# Mutating an antibody Fv against ribosomal protein L14

The target was the putative 60S ribosomal protein L14 from Mesangiospermae, possibly a single domain of it.

Target sequence: MSFQRYVEIGRVALINYGKEYGRLVVIVDVIDQNQALVDAPDIVRGQINFKRLSLTYIKIDIPKIPKKSKLIVAMDAADVKE

Starting Fv, numbered sequentially along each chain: VH: DVQLQESGPGLVKPSQSLSLTCSVTGYSISSGYQWNWIRQFPGNKLEWMGYIILKRMKNYNPSLKNRVSITRDTSKNQFFLKLNSVTAEDTARYYCTRLSGGNNYWGQGTLVTVSA VL: DIVMTQSQKFMSTSVGDRVSITCKASQNIDENLAWYQQKPGQSPKLLIYSASSRNTGVPDRFTGSGSGTDFTLTINNMKSEDLADYFCQQPEEYPLTFGAGTKLELK

All structures and binding effects here, however plausible, were predicted rather than measured.

## 1. VH 57 and 102, VL 30 and 50

The first mutant had proline in place of VH Met57, serine in place of VH Gly102, methionine in place of VL Asp30 and arginine in place of VL Ser50. On the target, Met57 had packed against Leu24, Thr56 and Ile58, Gly102 had hydrogen-bonded to Lys19 through their backbones, and Ser50 had touched Tyr17. Asp30 had no lasting contact.

The mutant was predicted to bind far more weakly than the start, which remained the running best. It could not be placed reliably on the target, leaving the cause open.

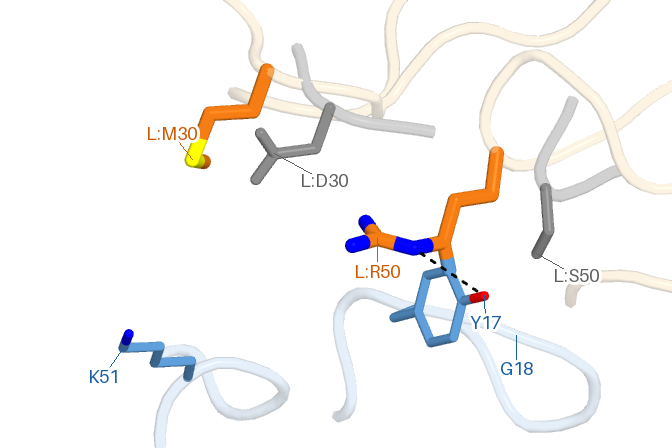
VL Arg50 and Met30 (orange) in place of serine and aspartate (gray), with target Tyr17, Gly18 and Lys51 (blue). Each close-up shows one of several predicted models, with close polar atoms joined by dashes; the text goes by what most predictions agree on, which may be fewer bonds.

## 2. VL 49 and 50

Glutamate went in place of VL Tyr49, a framework residue lying against target Gly18 and Lys19, and arginine in place of VL Ser50, beside target Tyr17.

The modelled interface deteriorated sharply, with no dependable binding position. Charged side chains may have been poor substitutes for close packing on this loop.

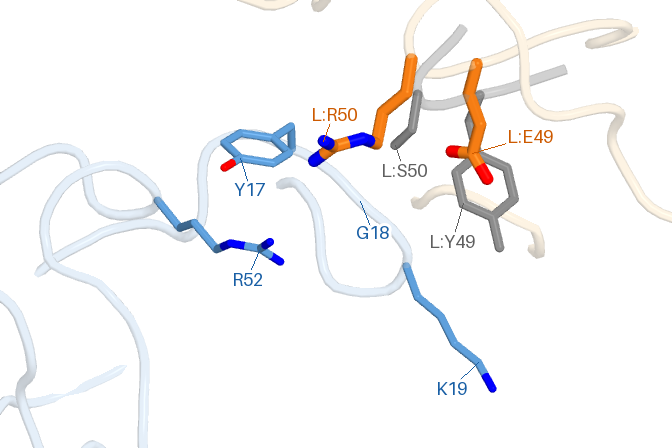
VL Arg50 and Glu49, with target Tyr17, Gly18, Lys19 and Arg52.

## 3. VH 56 and 102

This mutant carried tyrosine in place of VH Arg56, which touched target Glu82, and aspartate in place of VH Gly102, the backbone partner of target Lys19.

It was expected to be a weaker binder, and its placement was uncertain. Losing either the positive charge near an acid or glycine's flexibility could have been responsible.

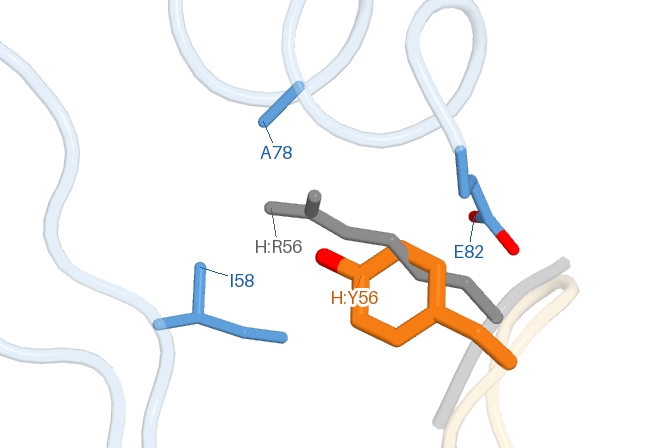
VH Tyr56, with target Ile58, Ala78 and Glu82.

## 4. VH 100 and 103

Tryptophan went in place of both VH Ser100 and VH Asn103 in CDR-H3. Ser100 had hydrogen-bonded to the backbone of target Lys19 and Tyr21, while Asn103 had only grazed target Lys19 and Glu20.

The modelled interaction got weaker, and no trustworthy arrangement emerged. The large rings perhaps blocked the close approach that backbone hydrogen bonds require.

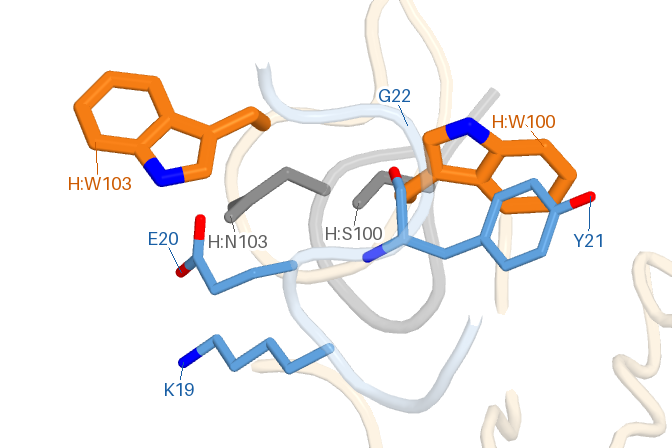
VH Trp100 and Trp103, with target Lys19 through Gly22.

## 5. VH 99, VL 31, 32 and 50

Tryptophan went in place of VH Leu99, leucine in place of both VL Glu31 and VL Asn32, and phenylalanine in place of VL Ser50. Leu99 had brushed target Tyr21. The VL residues had all touched target Tyr17, with Asn32 also hydrogen-bonding to the backbone of target Asn16.

This mutant was predicted to bind far more weakly and had no reliable placement. Hydrophobic bulk may have suited this polar loop poorly. The running best was still the start.

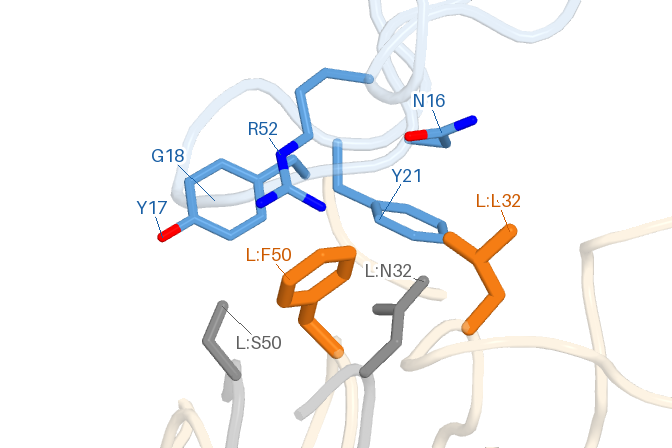
VL Phe50 and Leu32, with target Asn16, Tyr17, Gly18 and Tyr21.

## 6. VH 55

Arginine went in place of VH Lys55 in CDR-H2, whose backbone hydrogen-bonded to target Asp79.

Predicted binding was about the same, so lysine stayed. Arginine kept that bond, added another to the backbone of target Asp79, and touched target Val80 and Glu82. The extra contacts apparently counted for little.

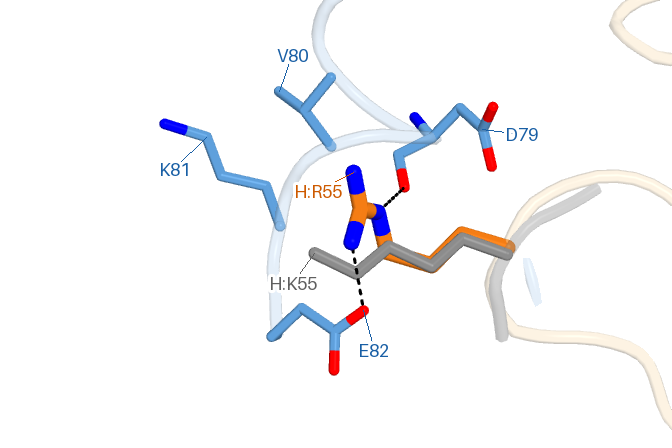
VH Arg55, with target Asp79 through Glu82.

## 7. VH 57

Leucine went in place of VH Met57, the CDR-H2 residue resting on target Leu24, Thr56 and Ile58.

The modelled interface improved, and this mutant became the running best. Leucine packed against target Thr56, Tyr57 and Ile58, and the backbone of VH Arg56 gained a hydrogen bond to target Tyr57. The shorter, branched side chain probably let the loops settle closer together.

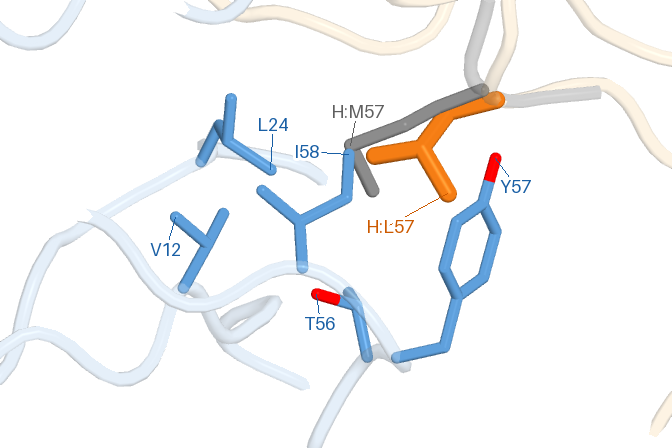
VH Leu57, with target Leu24, Thr56, Tyr57 and Ile58.

## 8. VH 102

Threonine went in place of VH Gly102, which shared a backbone hydrogen bond with target Lys19.

The mutant was expected to be a weaker binder and was dropped. Threonine kept the bond and packed on target Lys19, but hydrogen bonds vanished between VH Tyr33 and target Glu20, VH Gly101 and target Gly18, and VL Pro91 and target Tyr21. A side chain here seemed to disturb the surrounding fit, consistent with mutants 1 and 3.

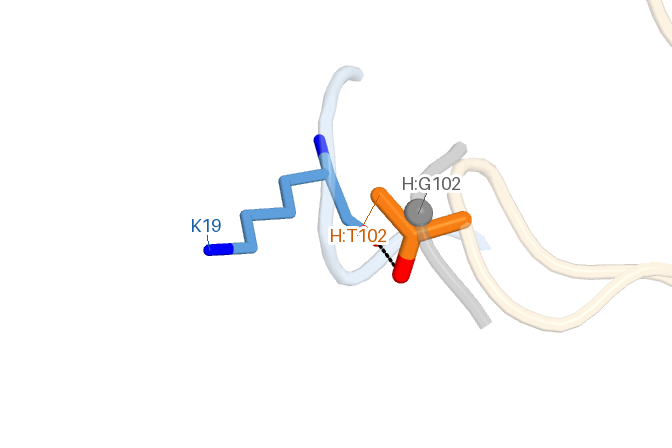
VH Thr102, with target Lys19.

## 9. VH 31 and 34

In CDR-H1, glycine went in place of VH Ser31 and methionine in place of VH Gln34. Ser31 had skimmed target Arg23 and Asp42, while Gln34 had packed on target Gly22 and paired with its backbone.

The modelled interaction got stronger, and both mutations entered the running best. VH Gly31 made a backbone hydrogen bond to target Arg23. VH Met34 kept the old contacts and reached target Tyr21, whose ring plausibly suited a nonpolar neighbour. Hydrogen bonds to target Gly18, Glu20 and Tyr21 were lost elsewhere, and neither mutation could be credited alone.

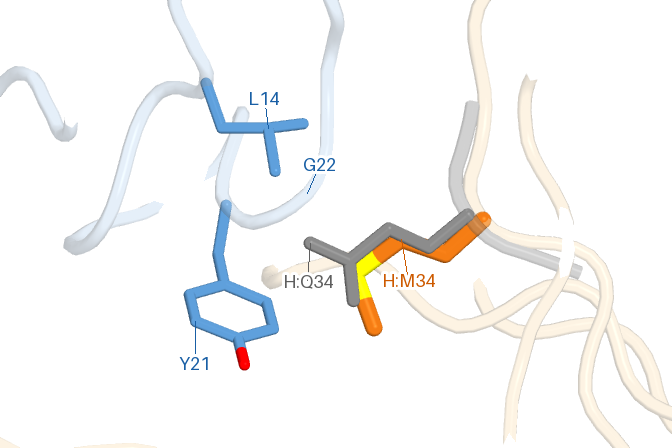
VH Met34, with target Leu14, Tyr21 and Gly22.

## 10. VH 55

Arginine was again put in place of VH Lys55, which now touched target Glu82 besides bonding to target Asp79.

The modelled interaction was essentially unchanged, and the running best stood. Arginine still touched target Glu82, but the backbone bond and VH Arg56's salt bridge to that glutamate disappeared. Neither seemed indispensable.

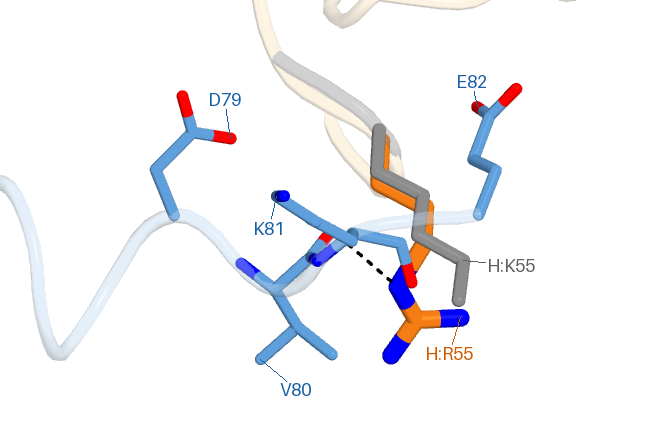
VH Arg55, with target Asp79 through Glu82.

## 11. VH 54 and 99

Glycine went in place of VH Leu54, which packed on target Leu24 and Asp79, and proline in place of VH Leu99, at the edge of target Tyr21.

The mutant was predicted to bind far more weakly. VH Gly54 merely brushed target Val80, VH Pro99 still grazed target Tyr21, and VH Arg56 lost its salt bridge despite new hydrogen bonds elsewhere. Lost hydrophobic packing was a likely cause, though proline may also have strained CDR-H3.

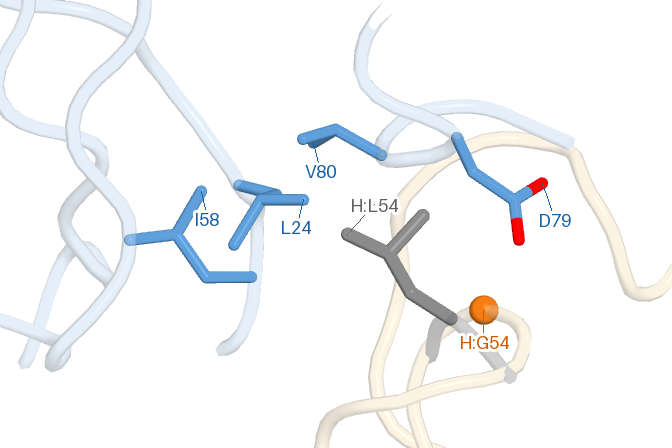
VH Gly54, with target Leu24, Ile58, Asp79 and Val80.

## 12. VH 33

Tryptophan went in place of VH Tyr33, which lay against target Arg23.

The mutant was expected to bind about as well as the running best, so tyrosine stayed. The larger ring also reached target Glu20 and Gly22, and VH Gly101 regained its bond to target Gly18. Either aromatic residue appeared adequate.

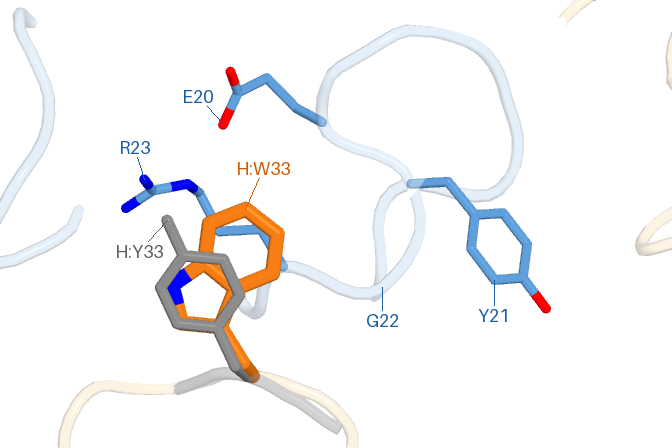
VH Trp33, with target Glu20 through Arg23.

## 13. VH 30 and 55, VL 91 and 94

This mutant had threonine in place of VH Ser30, arginine in place of both VH Lys55 and VL Pro91, and phenylalanine in place of VL Tyr94. Ser30 had no persistent contact, and Lys55 had engaged target Asp79 and Glu82. Pro91 had packed on and hydrogen-bonded to target Tyr21, while Tyr94 had grazed target Leu14 and Tyr21.

It was predicted to bind more tightly and became the running best. VH Arg55 formed a salt bridge with target Glu82, and VH Thr30 brushed target Asp79. VL Arg91 packed on target Tyr21, which VL Phe94 touched lightly, while VL Glu31 and Asn32 lost contacts with target Asn16 and Tyr17. Since arginine at VH 55 had been neutral alone, the contacts did not clearly explain the gain.

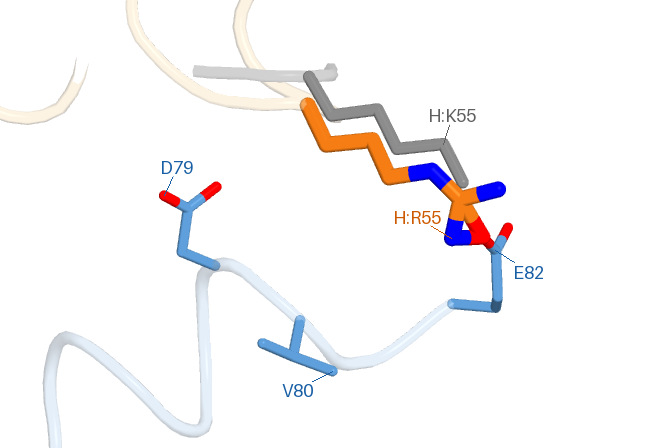
VH Arg55, with target Asp79, Val80 and Glu82.

## 14. VH 31 and 54

Glutamine went in place of VH Gly31, now only lightly touching target Arg23 and Asp42, and tyrosine in place of VH Leu54, on target Leu24 and Asp79.

The modelled interface deteriorated, and both mutations were discarded. VH Gln31 grazed target Pro41 and Asp42, while VH Tyr54 kept leucine's partners. The contacts gave no clear explanation, although either side chain may have been too large.

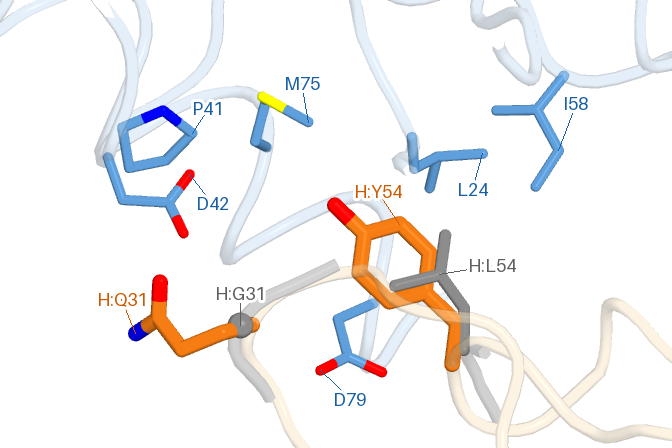
VH Tyr54 and Gln31, with target Leu24, Pro41, Asp42 and Asp79.

## 15. VH 32

Valine went in place of VH Gly32, whose backbone hydrogen-bonded to that of target Leu24.

This was expected to be a weaker binder. Valine kept the bond and packed on target Leu24, but VH Ile53 lost contact with target Leu14. A branched side chain may have wedged the neighbouring surfaces apart.

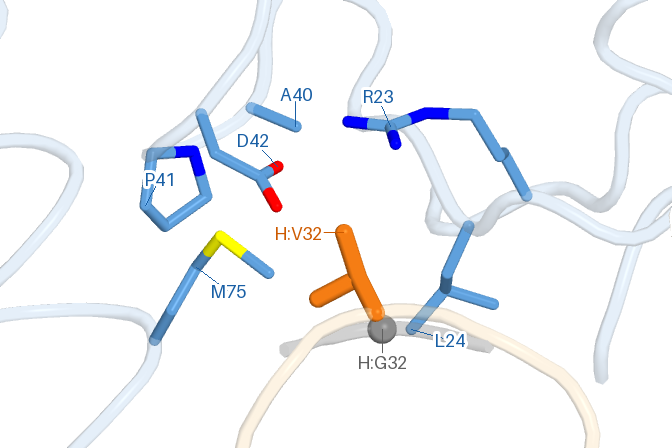
VH Val32, with target Arg23, Leu24 and Asp42.

## 16. VH 55

Isoleucine went in place of VH Arg55, which had a backbone hydrogen bond to target Asp79 and a salt bridge to target Glu82.

The modelled interaction held roughly steady, and arginine was retained. Isoleucine kept the backbone bond and still touched target Glu82, suggesting that the salt bridge contributed little.

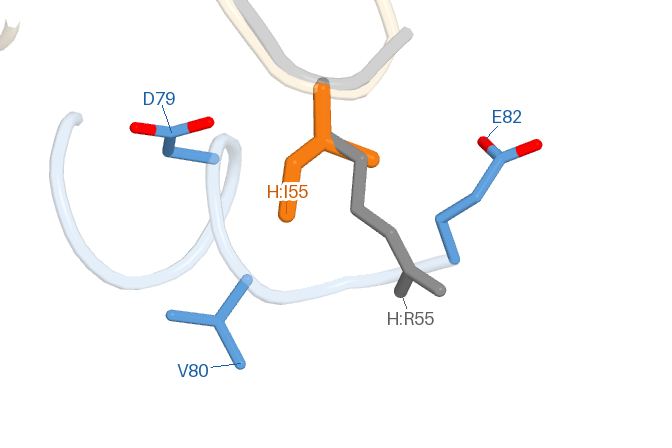
VH Ile55, with target Asp79, Val80 and Glu82.

## What the predictions favored

Mutant 13 was the overall best, predicted to bind far more tightly than the start. It carried VH Thr30, Gly31, Met34, Arg55 and Leu57, with VL Arg91 and Phe94.

Final sequence: VH: DVQLQESGPGLVKPSQSLSLTCSVTGYSITGGYMWNWIRQFPGNKLEWMGYIILRRLKNYNPSLKNRVSITRDTSKNQFFLKLNSVTAEDTARYYCTRLSGGNNYWGQGTLVTVSA VL: DIVMTQSQKFMSTSVGDRVSITCKASQNIDENLAWYQQKPGQSPKLLIYSASSRNTGVPDRFTGSGSGTDFTLTINNMKSEDLADYFCQQREEFPLTFGAGTKLELK

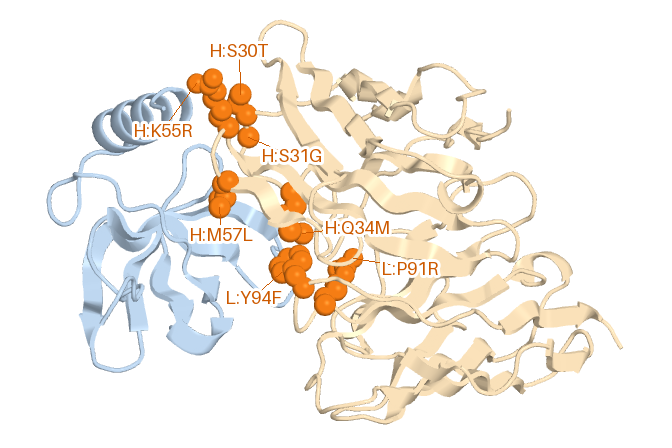
The final complex, with the target pale blue, the binder pale orange and side chains that differ from the start as orange spheres.

The predictions favored small residues against the backbone of target Lys19 through Leu24: glycine at VH 32 and 102, and probably serine at VH 100. Around these, they favored an aromatic ring at VH 33 on target Arg23, and aliphatic side chains at VH 53, 54 and 57 against target Leu14, Leu24, Thr56 and Ile58. VH Met34 and VL Arg91 flanked target Tyr21, though neither was tested alone.

VH Arg72 paired with target Asp79 and VH Arg56 lay against target Glu82, but VH 55 needed no charge. The predictions argued against side chains at VH 32 and 102 and, from combined mutations only, against removing VH Leu54 or crowding target Tyr17 through Lys19 with bulk or new charges near VL Tyr49 and Ser50.